The starting design is an antibody Fv modelled against a formyl transferase C-terminal domain-containing protein from Kribbella pittospori. All structures and binding outcomes here are computed, not measured.

Target: MLSECLDEAVPRLVAGEAGEDQDPARASEAPFFTEEEKLLDLAVPAAEIRRKAAALNVTSPQAQVRVGDTTHVISRTDPADGGSGGAPGTVLAEHDDGWTIQTADHPLRFTRG

Starting design: VH: QVQLVQSGAEVKKPGSSVKVSCKASGGTSRTFAISWVRQAPGQGLEWMGWILARVDETNYAQKFQGRVIITADESSNTAYMELNSLKSEDTAVYYCAKLVLLRVKGVPFHFTFLLYIWGQGTMVTVSS VL: DIVLTQTPLSLPVSLGDQASISCRSSQSLLHSNGNTLLHWYLQKPGQSPKLLIYKVSNRASGVPDRFSGSGSGTDFTLKISRVEAEDLGVYFCSQSTHDFPNTFGAGTKLELK

Numbering runs sequentially along each chain. Heavy-chain CDR-H3 supplies much of the interface, meeting target Pro24, Phe33, Glu37 and the hydrophobic patch of Ala54, Ala55 and Val58. CDR-H2 borders that patch, CDR-H1 reaches target Glu29, and the light chain touches target Asp21, Glu48 and Arg51. Each mutant is built on, and compared with, the best design so far, called the template.

Heavy-chain Glu57 grazes target Ser75 and Arg76, while heavy-chain Tyr116 rests against target Pro24 and Ala25. Is E57F/Y116D worth synthesizing for tighter binding?

Result: No, it is predicted to bind far worse. No reliable pose emerges. Replacing an aromatic ring with a charge beside proline may be costly, but neither substitution is tested alone.

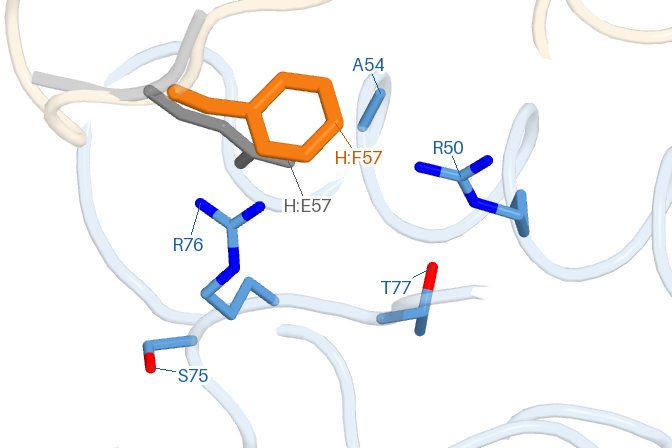
Heavy-chain E57F overlaid on the template's pose near target Arg50 and Arg76, with the old side chain gray, the new orange and target residues blue. Each close-up shows one of several predicted models, with close polar atoms joined by dashes; the text follows the consensus of the predictions, so the two can differ.

Heavy-chain Leu102 contacts target Gln22 and Pro24, and heavy-chain Lys105 contacts target Glu20 and Asp21. Is predicted binding preserved, improved or reduced following L102H/K105N?

Result: Preserved, and the template stays. His102 meets target Asp21 and Gln22, while Asn105 keeps only glancing contact, suggesting neither original side chain is essential.

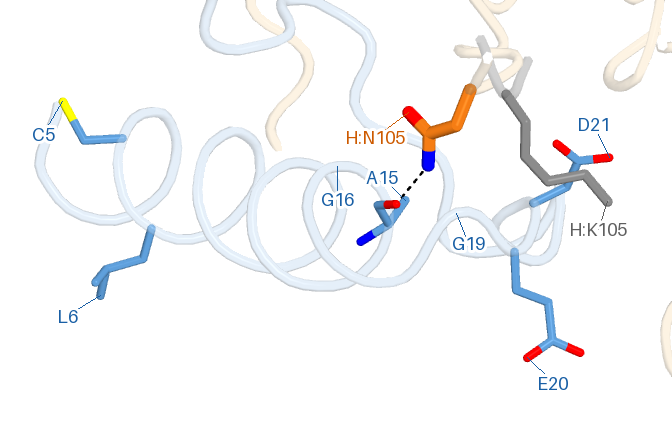
Heavy-chain K105N near target Gly19, Glu20 and Asp21.

Heavy-chain Leu102 and light-chain Tyr54 both lie against target Pro24. Is predicted binding impaired by L102M/Y54W?

Result: No, it is preserved, and the template stays. Met102 retains target Pro24, and Trp54 spreads across target Asp21 through Pro24, apparently without net benefit.

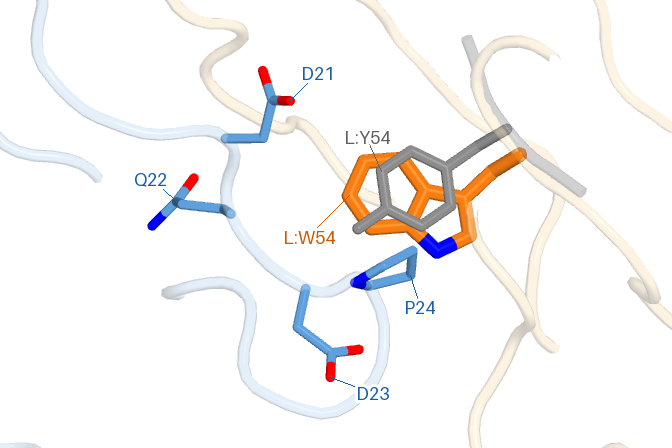
Light-chain Y54W beside target Asp21 through Pro24.

Heavy-chain Val55 touches target Ser60, and heavy-chain Phe111 touches target Phe33 and Glu37. Is V55T/F111S worth making?

Result: Likely yes; predicted binding improves, and this becomes the template. In a shifted pose, Thr55 meets target Ser75 and hydrogen-bonds through its backbone to target Arg76, while Ser111 makes little contact. Heavy-chain Glu57 gains a salt bridge to target Arg50. The pair may help by letting CDR-H2 reseat.

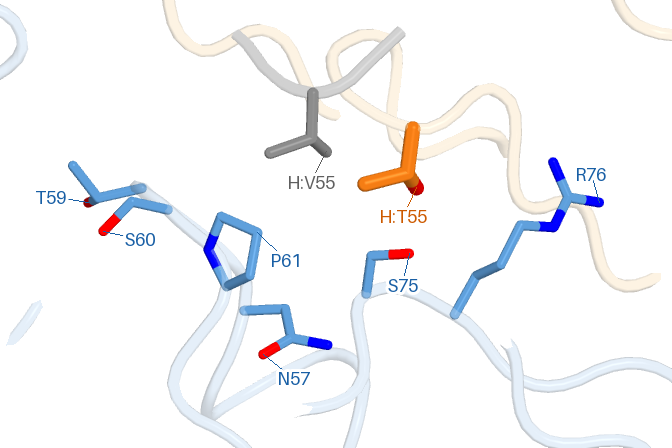
Heavy-chain V55T near target Ser60, Ser75 and Arg76.

Heavy-chain Arg103 forms a salt bridge with target Glu37 and contacts target Phe32 and Phe33. Heavy-chain Val107 and light-chain Asn35 lack stable contacts. Does R103K/V107R/N35I preserve, improve or reduce predicted binding?

Result: It improves binding in the model and becomes the template. Lys103 keeps those contacts, Arg107 pairs with target Glu36, and Ile35 stays unengaged. As the pose shifts, heavy-chain Phe109 gains contacts with target Lys52 and Leu56. Matching the neighbouring glutamates with positive charges plausibly contributes.

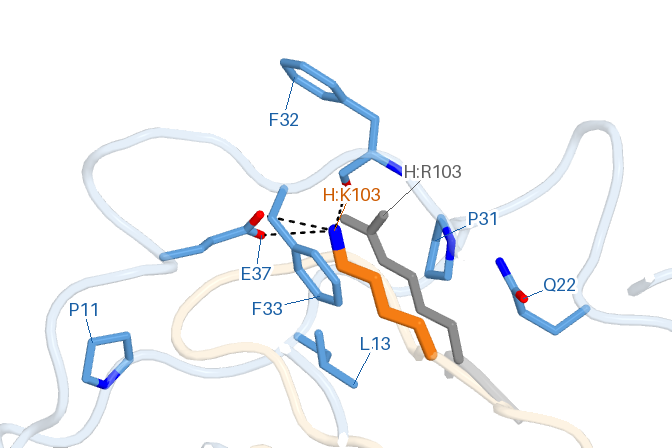
Heavy-chain R103K near target Phe32, Phe33 and Glu37.

Neither heavy-chain Ser29 nor light-chain Ser32 now touches the target consistently. Is S29E/S32Y expected to impair binding?

Result: No, it is preserved, and the template stays. The pose shifts, with Tyr32 hydrogen-bonding to target Glu48 and heavy-chain Glu29 meeting target Glu29. Like-charge repulsion may offset the new bond.

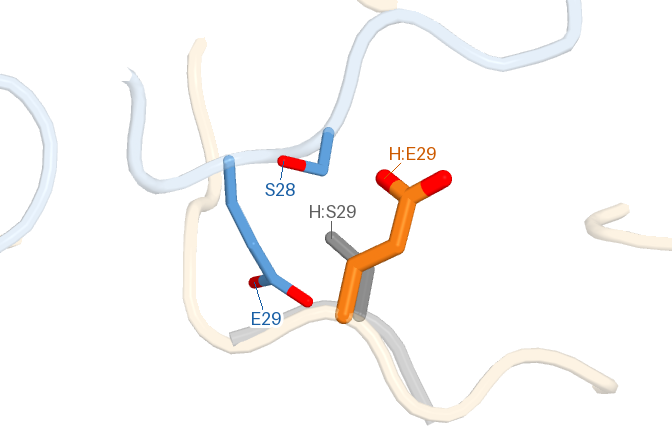
Heavy-chain S29E beside target Ser28 and Glu29.

Heavy-chain Phe113 covers target Ala54, Ala55 and Val58, while light-chain Ser61 skims target Asp23. Does F113S/S61V merit synthesis?

Result: No, predicted binding is far worse, with no dependable pose. The likelier cause is that small, polar serine cannot cover the hydrophobic patch.

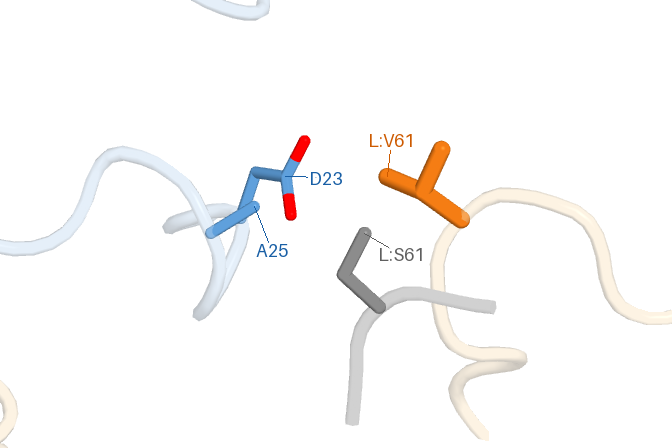
Light-chain S61V near target Asp23 and Ala25.

Heavy-chain Leu52 sits against target Asn57 and Val58, while light-chain Ile35 has no regular target partner. Is predicted binding preserved, improved or reduced following L52G/I35L?

Result: Greatly reduced, and the binder cannot be placed reliably. Glycine probably removes useful hydrophobic contact and loosens the loop, though I35L may contribute.

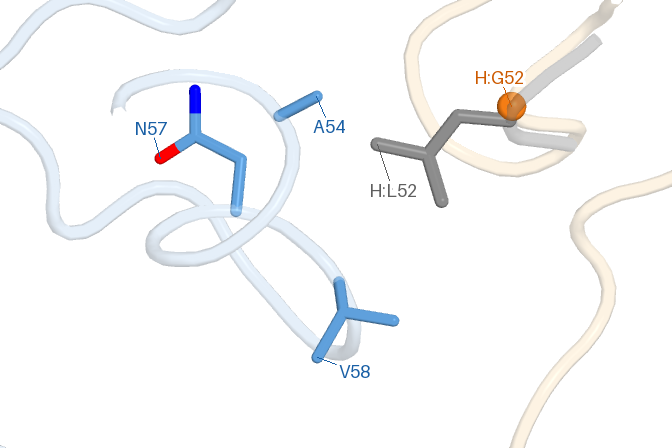
Heavy-chain L52G overlaid on the template's pose near target Asn57 and Val58.

Heavy-chain Glu57 pairs with target Arg50 and hydrogen-bonds to target Thr77. Heavy-chain Lys105 brushes target Glu17 and Glu20, and light-chain Asp99 brushes target Ala47 and Arg51. Is predicted binding impaired by E57F/K105P/D99E?

Result: Yes, severely, leaving the pose uncertain. Phenylalanine cannot keep the salt bridge, a plausible cause, and proline may also distort CDR-H3.

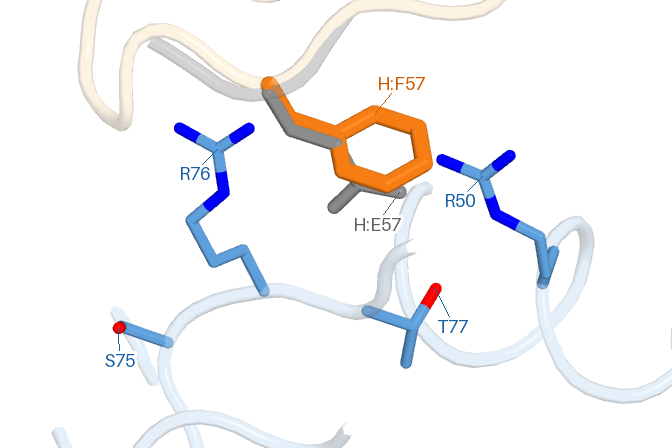
Heavy-chain E57F overlaid on the template's pose near target Arg50, Arg76 and Thr77.

Heavy-chain Val100 and Leu114 touch target Pro24, and heavy-chain Leu101 touches target Pro31 and Ala55. Is V100I/L101Y/L114G worth synthesizing?

Result: No, it is expected to bind far worse, and no convincing pose appears. Tyrosine may crowd the interface, or glycine may undermine the loop.

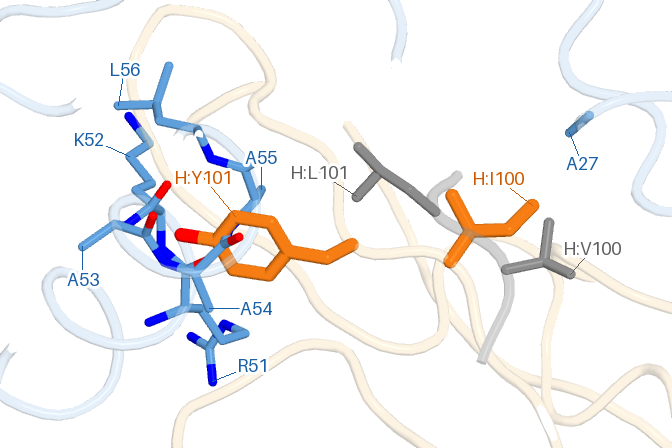
Heavy-chain V100I/L101Y overlaid on the template's pose near target Ala54 and Ala55.

Heavy-chain Arg107 pairs with target Glu36, and heavy-chain Phe109 nestles among target Phe33, Glu37, Lys52 and Leu56. Light-chain Ser32 is unengaged. What happens to predicted binding following R107I/F109M/S32I?

Result: It is greatly reduced. Neither isoleucine holds a contact, and Met109 only grazes target Lys52. Losing both the salt bridge and the aromatic contacts probably explains the drop.

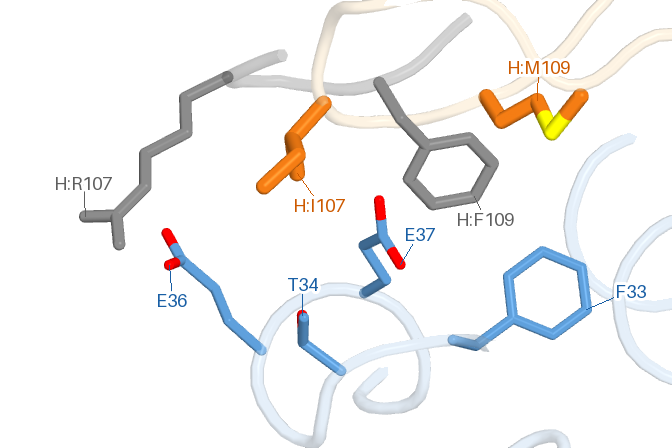
Heavy-chain R107I/F109M near target Phe33, Glu36 and Glu37, with the template overlaid on the mutant's pose.

Heavy-chain Phe109 also hydrogen-bonds through its backbone to target Lys52, while light-chain Ile35 makes no lasting contact. Is predicted binding impaired by F109Y/I35L?

Result: Yes, severely, with no trustworthy pose. The added hydroxyl may fit poorly near target Phe33 and Leu56. However, both mutants carrying I35L fare badly, so tyrosine cannot take sole blame.

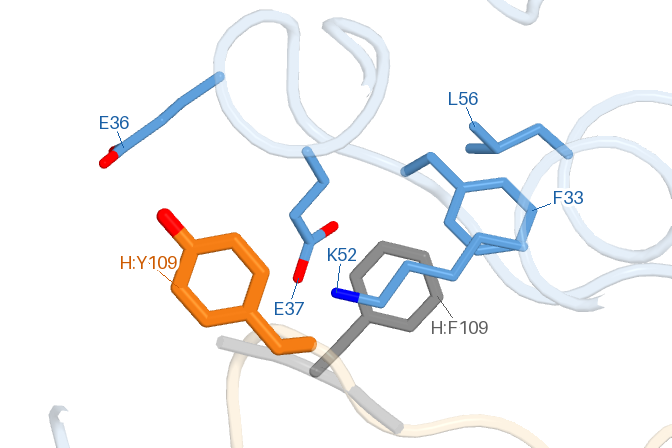
Heavy-chain F109Y overlaid on the template's pose near target Phe33 and Leu56.

With heavy-chain Phe109 spanning target Phe33 and Leu56, and light-chain Ser32 unengaged, is F109L/S32L worth making?

Result: No, it is predicted to bind worse. Leu109 retains only target Glu37, and Leu32 finds no stable partner. Leucine seems unable to replace the ring's broad surface.

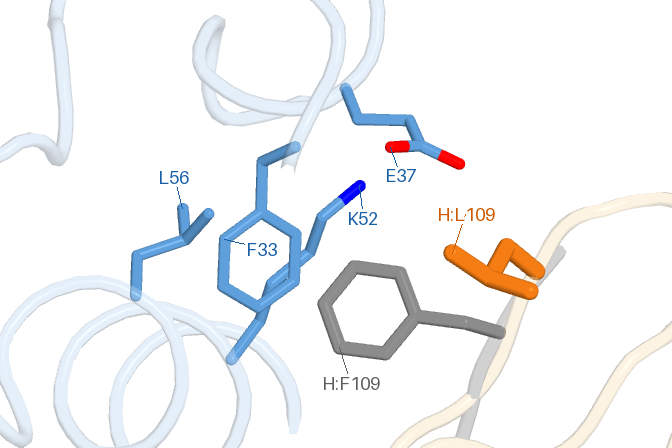
Heavy-chain F109L near target Phe33, Glu37, Lys52 and Leu56.

Heavy-chain Lys105 lightly touches target Glu17 and Glu20, and light-chain Leu38 has no persistent contact. Is predicted binding preserved, improved or reduced following K105S/L38Y?

Result: Improved, and this becomes the template. Neither new residue steadily touches the target, so their contacts do not explain the gain. The pose shifts and heavy-chain His110 meets target Arg51, suggesting an indirect effect.

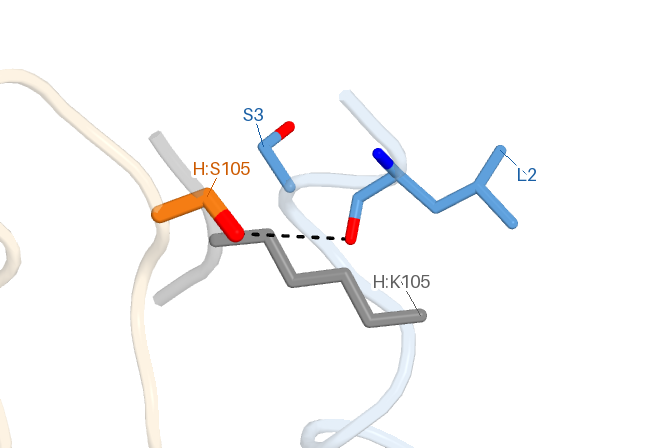
Heavy-chain K105S with target Leu2 and Ser3, the template overlaid on the mutant's pose.

In the heavy chain, Gly106 is unengaged, His110 leans on target Arg51, and Ser111 skims target Arg51 and Ala55. Is predicted binding impaired by G106K/H110L/S111M?

Result: Yes, impaired. Met111 reaches target Phe33, Ala55 and Leu56, but Lys106 and Leu110 hold no contacts. Heavy-chain Phe109 loses its hydrogen bond to target Lys52, and heavy-chain Phe113 loses target Val58. The added bulk may displace useful neighbours.

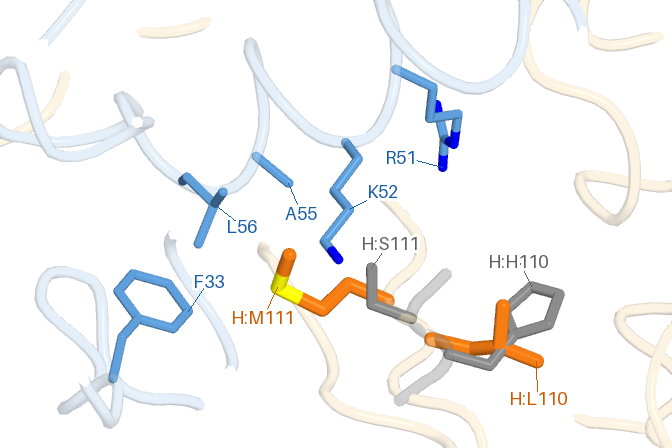
Heavy-chain H110L/S111M near target Phe33, Arg51 and Leu56.

The best design overall carries heavy-chain V55T/R103K/K105S/V107R/F111S and light-chain N35I/L38Y. It is predicted to bind far better than the start, with moderate confidence in its modelled interface.

Final design: VH: QVQLVQSGAEVKKPGSSVKVSCKASGGTSRTFAISWVRQAPGQGLEWMGWILARTDETNYAQKFQGRVIITADESSNTAYMELNSLKSEDTAVYYCAKLVLLKVSGRPFHSTFLLYIWGQGTMVTVSS VL: DIVLTQTPLSLPVSLGDQASISCRSSQSLLHSNGITLYHWYLQKPGQSPKLLIYKVSNRASGVPDRFSGSGSGTDFTLKISRVEAEDLGVYFCSQSTHDFPNTFGAGTKLELK

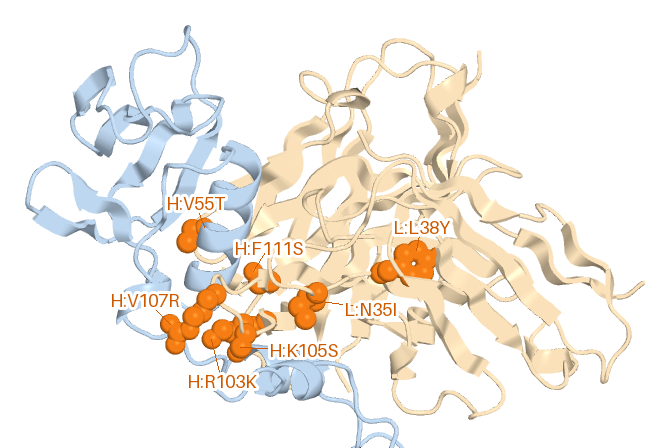
The final complex, with the target pale blue, the binder pale orange and side chains that differ from the start as orange spheres.

The predictions favor a hydrophobic core flanked by matched charges, though grouped substitutions make each position's role an inference. Heavy-chain Leu52, Leu101 and Phe113 supply nonpolar bulk around target Ala55 and Val58, while phenylalanine at heavy-chain 109 looks best suited to target Phe33 and Leu56. Around them, the models favor acidic heavy-chain Glu57 facing target Arg50, basic heavy-chain Lys103 facing target Glu37, and heavy-chain His110 against target Arg51. Heavy-chain Arg107 may help, although its salt bridge is not among the final design's main contacts.

Small polar residues appear to suit heavy-chain 55, 105 and 111. The predictions argue against shrinking the core side chains, putting phenylalanine at heavy-chain 57, or adding bulk that gains contacts at its neighbours' expense.